Nanobody variants against a SnoaL-like protein

A proline in a target loop lay where the starting nanobody's framework, CDR2 and CDR3 converged, its rigid ring offering a nonpolar surface to each. The target was a SnoaL-like domain-containing protein from Actinomycetes. All structures and outcomes here came from computation, not from experiment.

Target sequence: MSDQAAIQAVLNDSYQAWEAGDADGMVADYTEDATAVMPGSLRTGRDMIRDNMAQAFEGPLKGSSTWNKQLSFRLVGRDAAIVISESGILFPGETEVPDARKVHATWLFEKRDGRWLIAAYHNSPAQPLE

Starting nanobody: EVQLLESGGGEVQPGGSLRLSCAASGFTLDNYILSWYRQAPGKQREWVSTIINERSTSYAESVKGRFTISRDNAKNTLYLQMSSLRAEDTAVYYCAKWDDDPFFFQEEGISWGQGTLVTVKP

In silico complex, binder last:
Amino acid sequence: MSDQAAIQAVLNDSYQAWEAGDADGMVADYTEDATAVMPGSLRTGRDMIRDNMAQAFEGPLKGSSTWNKQLSFRLVGRDAAIVISESGILFPGETEVPDARKVHATWLFEKRDGRWLIAAYHNSPAQPLE
Amino acid sequence: EVQLLESGGGEVQPGGSLRLSCAASGFTLDNYILSWYRQAPGKQREWVSTIINERSTSYAESVKGRFTISRDNAKNTLYLQMSSLRAEDTAVYYCAKWDDDPFFFQEEGISWGQGTLVTVKP
């Protein structure tokens, strides 16, 4: 399996766990020290990310899924990779994510003990802020 | 400035009904994810209900079938219709506006109202 295919499988497994409302599954392939950064927010550690998402799946994100379009992939040396995606949350009753709720996301991957893991997530709105 | 002002709280007997209102100013409701939360004395704030649009609403299991979230975009107001009220529904109720980019759940990105107290008498 190529590195690109292995990394895409990590992302797909995380997206499927989101759709199932499974916070443990969602972060299963994150590094223990992974970070997530969004406008105004920093989450440090897989446990913190998991806990926040577990609460959200029992609340505002209940029944949601993700929409994702990979824009680029590149290796950084042998043991790191960067994926850029356009992404958004699809809520129950929606057929598409409106442009106002799309983000550009950077996913940083790290290869540890022969496994590709998500080490960092960072996003920015895909549309200019007003 | 963004402001959320709750009203409609009060005392009610068990089995009774109340309608909470949340008047918004400084933004239009129809573009945002909106929620109700509540906080009972000595407890953590808990999620009650969320509306994305009229066809996409969700509820905490403890209130499903008894509470209805809705909004009136012409009045720029969010509502929570509560019925079959119970003593455990006693709490301060808050309306909440989610920021435009809620990809991960971000409590820091929620705009909160001041709250309105609901007391269900024993």

Residues are numbered sequentially along each chain, not by an antibody scheme. Every round mutated the binder and was compared with the reference, the best design up to that point.

Round 1 made T50N/I52F/N53F/F103G. In the binder, Thr50 had touched target Pro60, Ile52 had touched Phe91, and Asn53 had grazed Glu94, while Phe103 lay against target Thr66, Ser87, Ile89 and Tyr121. The combination was predicted to be harmful. It gave no reliable pose, and no single mutation could be blamed.

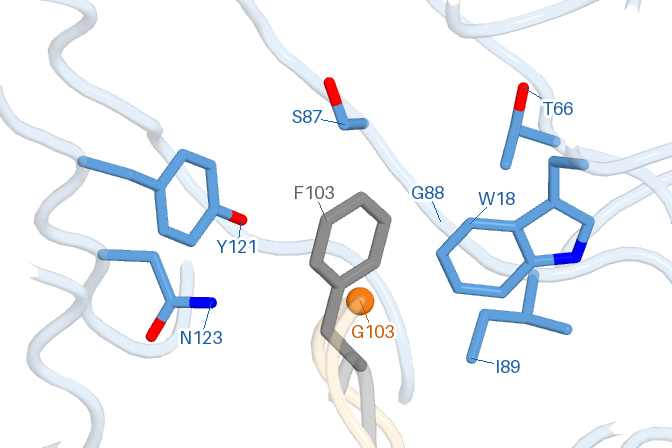
F103G near target Thr66, Ile89 and Tyr121, with the old side chain gray, the new one orange and target residues blue. Throughout, dashed lines are the polar contacts of just the one model drawn; the text follows the consensus of the predictions, so the two can differ.

Round 2 tested F104L, at a ring surrounded by target Met26, Ala36, Met38, Met53 and Tyr121. The variant scored below the reference. Its placement was uncertain, but leucine probably filled this hydrophobic pocket less completely.

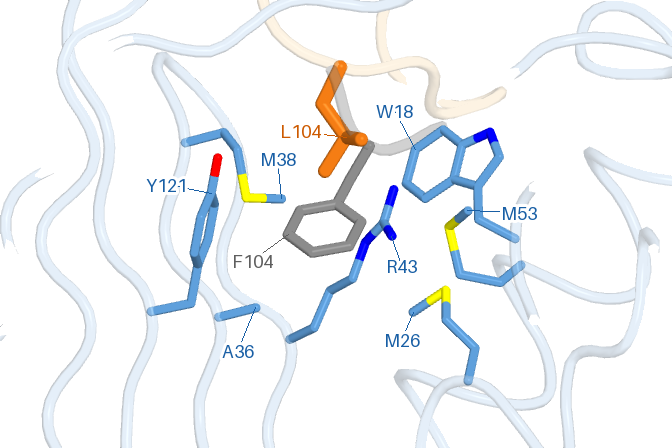
F104L among target Met26, Met38, Met53 and Tyr121.

Round 3 combined T50W/I52R/S58H/F105Q. Binder Thr50 and Ile52 had rested on target Pro60 and Phe91, and Ser58 had no lasting partner. Binder Phe105 had touched target Ala56 and Pro60, its backbone hydrogen-bonding to Arg43. These mutations were expected to hurt. No dependable structure emerged, though replacing nonpolar side chains with polar ones may have contributed.

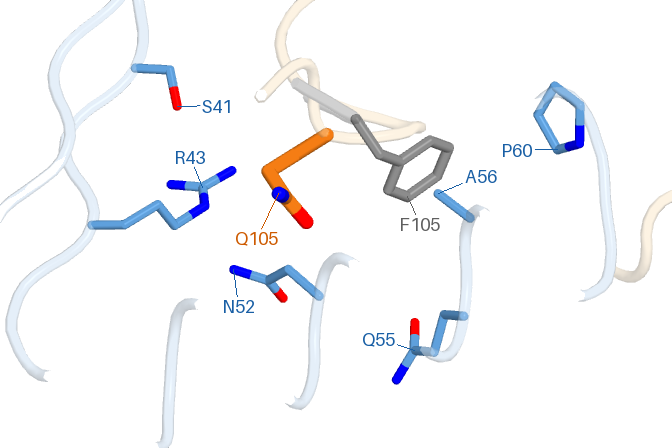
F105Q beside target Arg43, Ala56 and Pro60.

In round 4, I33T changed a CDR1 residue that leaned on target Phe91. It was predicted to destabilize the complex. The pose was unresolved; a smaller, more polar side chain plausibly made a poorer partner for the aromatic ring.

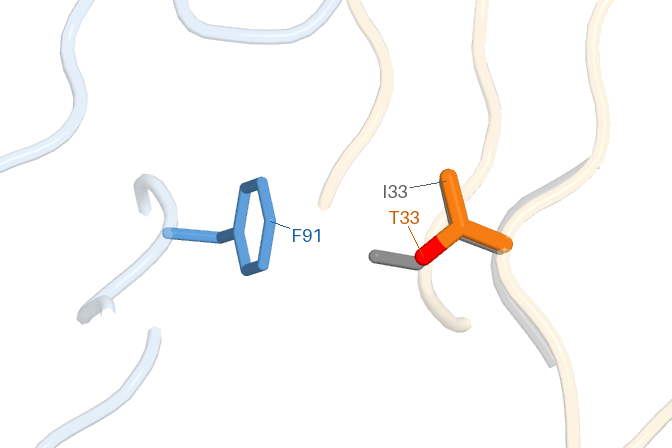
I33T beside target Phe91.

Round 5 tried I33L at the same contact with target Phe91. This was predicted to be harmless, though no gain, so isoleucine stayed. Leucine still reached the ring, suggesting that nonpolar bulk mattered more than exact branching.

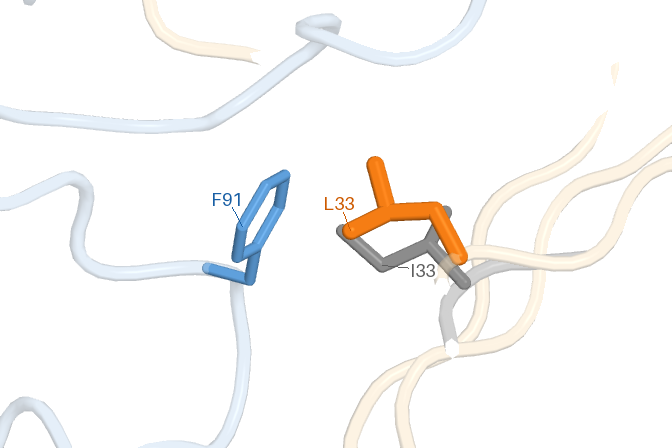
I33L beside target Phe91.

Round 6 introduced Y59H where the tyrosine had only brushed target Lys62. It scored about level with the reference and was not kept. Histidine made no persistent contact, and there had probably been little to lose.

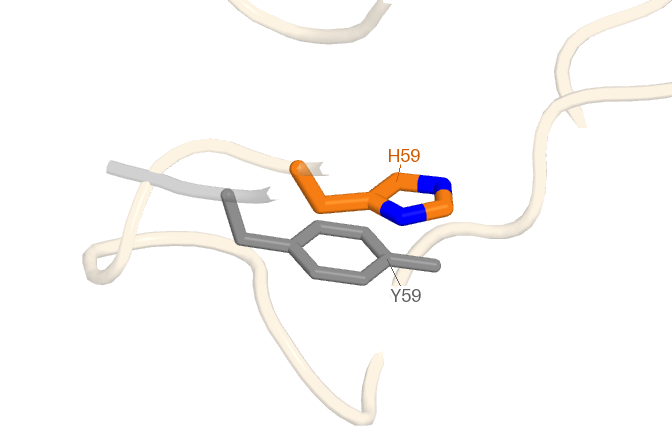
Y59H, with no target residue close enough to draw.

Round 7 made T50W alone, replacing the threonine against target Pro60. The mutation was expected to hurt. No trustworthy pose showed why, but tryptophan may have been too bulky beside that loop.

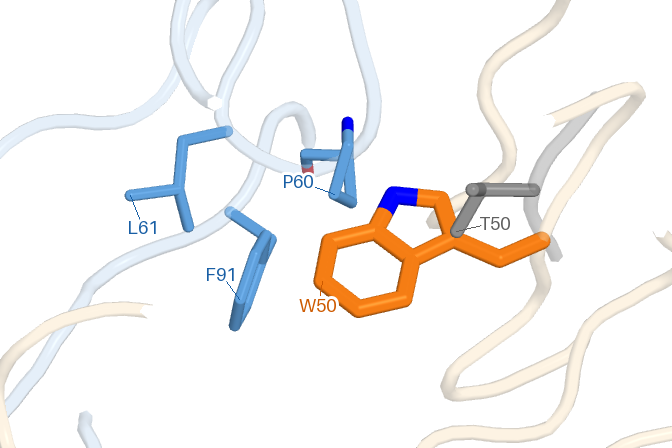
T50W near target Pro60, Leu61 and Phe91.

Round 8 brought T50F/D101K/F104I/F105L. Binder Thr50 had touched target Pro60, and Asp101 had skimmed Val103 and Asn123. Binder Phe104 had occupied the methionine-rich pocket, while Phe105 met target Arg43, Ala56 and Pro60. The set scored below the reference and could not be placed confidently. The mutations at 50 and 104 resembled earlier unfavorable ones, but their shares could not be separated.

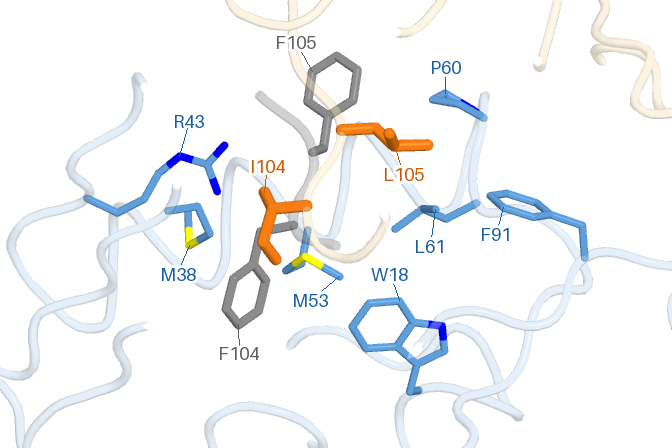
F104I/F105L near target Met38, Met53, Pro60 and Phe91.

Round 9 tested F104W in the pocket formed by target Met26, Ala36, Met38, Met53 and Tyr121. It was predicted to be helpful and became the reference. Tryptophan kept those contacts and also reached target Tyr30 and Ile49. Its larger ring system probably filled space that phenylalanine had left empty, consistent with the setback from leucine.

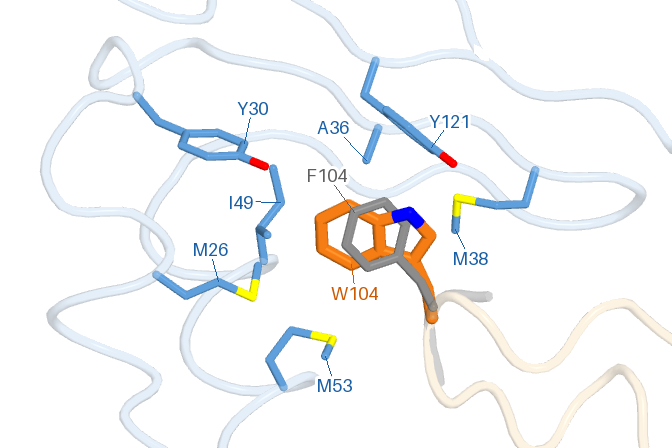
F104W among target Met26, Tyr30, Met38, Ile49, Met53 and Tyr121.

In round 10, P102Y replaced a proline in marginal contact with target Leu61 and Ile89. The variant scored above the reference and was carried forward. Tyrosine lay against target Pro39, Val103 and Pro125, with a backbone hydrogen bond to Asn123. Binder Asp101 gained contact with target Arg101, while binder Phe103 left Ile89. The benefit may have come from both the added surface and a backbone freed from proline's ring.

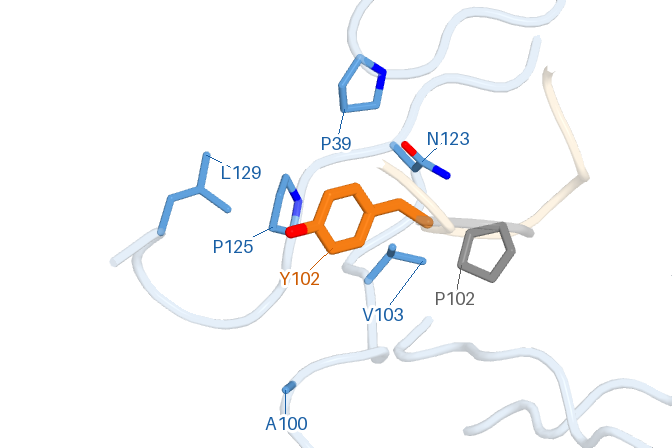
P102Y near target Pro39, Val103, Asn123 and Pro125, with the old binder laid onto the new pose.

Round 11 made S58V/D100N/F103A/F105L. Binder Ser58 had lacked a steady partner, and Asp100 had grazed target Pro39. In the current reference, binder Phe103 touched target Trp18, Thr66, Ser87, Gly88, Trp107 and Tyr121, and binder Phe105 touched Ala56, Pro60 and Leu61. Together the mutations were predicted to stabilize the complex greatly, and all were kept.

Val58 now met target Pro92, while Asn100 had no stable contact. Ala103 touched target Met38 and hydrogen-bonded through its backbone to Arg43, and Leu105 nestled against target Pro60, Leu61 and Phe91. Binder Trp47, Thr50 and Tyr59 gained contacts with target Glu58, Pro60 and Lys62, respectively, though others were lost, including that of binder Trp104 with Ile49. Smaller side chains may have let CDR3 settle differently, but no mutation could be credited alone.

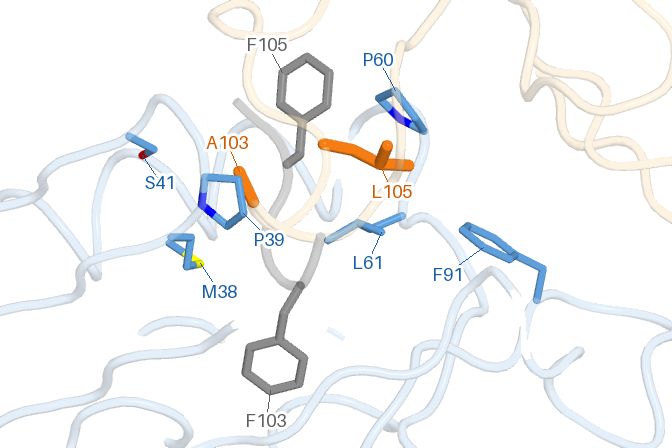
F103A/F105L near target Met38, Pro60, Leu61 and Phe91, with the old binder laid onto the new pose.

Round 12 tried D101V, at an aspartate that touched target Ile89 and formed a salt bridge with Arg101. It was expected neither to help nor to hurt, and the reference stood. Valine still lay against target Arg101, and binder Asn100 gained a hydrogen bond to the backbone of target Pro39. The salt bridge thus seemed dispensable, or its loss was offset.

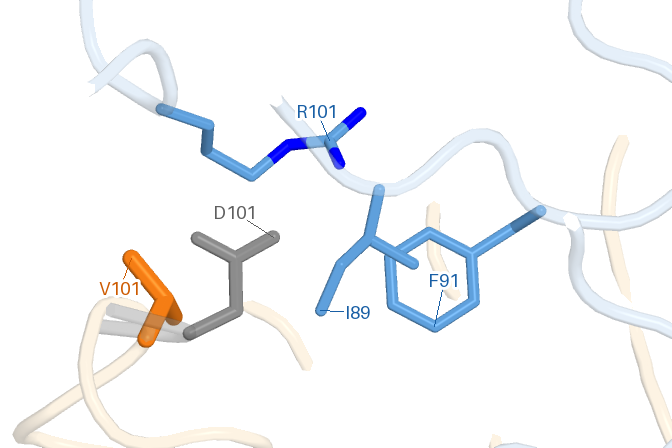
D101V beside target Ile89, Phe91 and Arg101.

In round 13, W104S replaced the ring enclosed by target Trp18, Met26, Ala36, Met38, Met53 and Tyr121. This was predicted to be very harmful. Serine only brushed target Leu61, the pose shifted, and binder Tyr102 lost its hydrogen bonds to target Ala100 and Asn123. The tryptophan had probably anchored the surrounding loop.

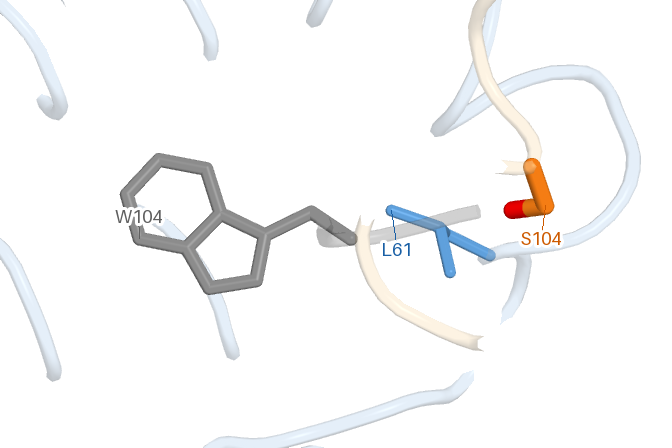
W104S near target Leu61, with the old binder laid onto the new pose.

Round 14 tested L105V, where leucine had contacted target Pro60, Leu61 and Phe91. The variant scored far below the reference. Valine kept Pro60 and Leu61 but missed Phe91. Binder Trp98 picked up that ring, yet binder Thr50 and Asp101 lost target Pro60 and Ile89, respectively. Valine was apparently too short to bridge the two target loops.

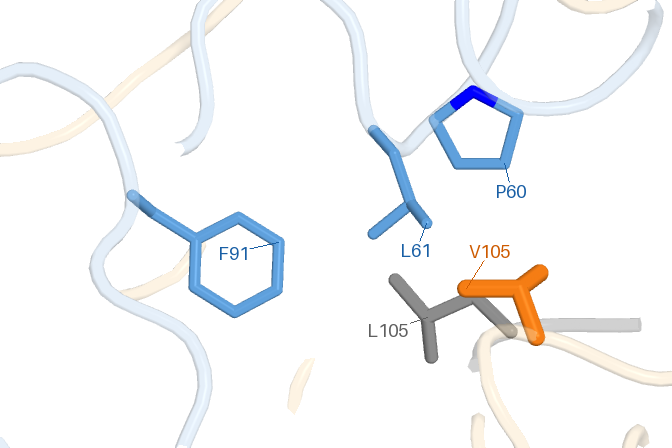
L105V beside target Pro60, Leu61 and Phe91.

Round 15 combined D101V/A103L/W104F/L105G. Binder Asp101 had met target Ile89 and Arg101, Ala103 had met Met38 and Arg43, Trp104 had filled the pocket, and Leu105 had spanned Pro60, Leu61 and Phe91. The set was predicted to destabilize the complex severely. Val101 touched target Phe91 and Arg101, Leu103 moved to Ser41, Phe104 met Trp18, Met53, Leu61 and Ile89, and Gly105 scarcely reached Pro60. Lost bulk at 104 and 105 was a likely cause, given the earlier single mutations.

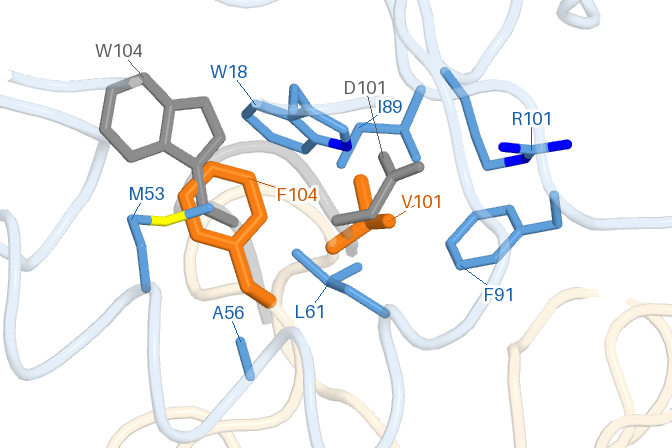
W104F/D101V near target Trp18, Met53, Phe91 and Arg101.

The best design overall came from round 11. It carried S58V/D100N/P102Y/F103A/F104W/F105L, scored far above the start and had a confidently predicted interface.

Final nanobody: EVQLLESGGGEVQPGGSLRLSCAASGFTLDNYILSWYRQAPGKQREWVSTIINERSTVYAESVKGRFTISRDNAKNTLYLQMSSLRAEDTAVYYCAKWDNDYAWLQEEGISWGQGTLVTVKP

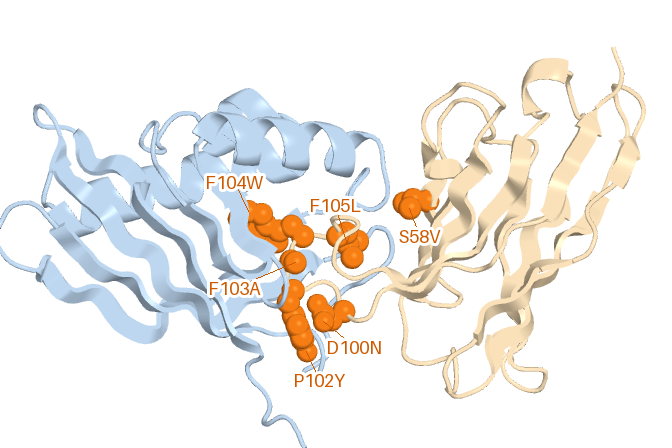
The whole final complex, with the target pale blue, the binder pale orange and side chains that differ from the start as orange spheres.

The predictions favored a binder whose CDR3 carried the interface: tryptophan at 104 in the target's methionine-rich pocket, tyrosine at 102 against target Pro39, Val103 and Pro125, and leucine at 105 reaching from target Pro60 to Phe91. Alanine at 103 and valine at 58 were supported only as part of a group. Around this core, the predictions preferred isoleucine or leucine at binder position 33 and threonine over tryptophan at 50, while tolerating histidine at 59 and valine at 101. The changes they argued against were a smaller side chain at 104, a shorter one than leucine at 105, a small polar one at 33 and a bulky one at 50.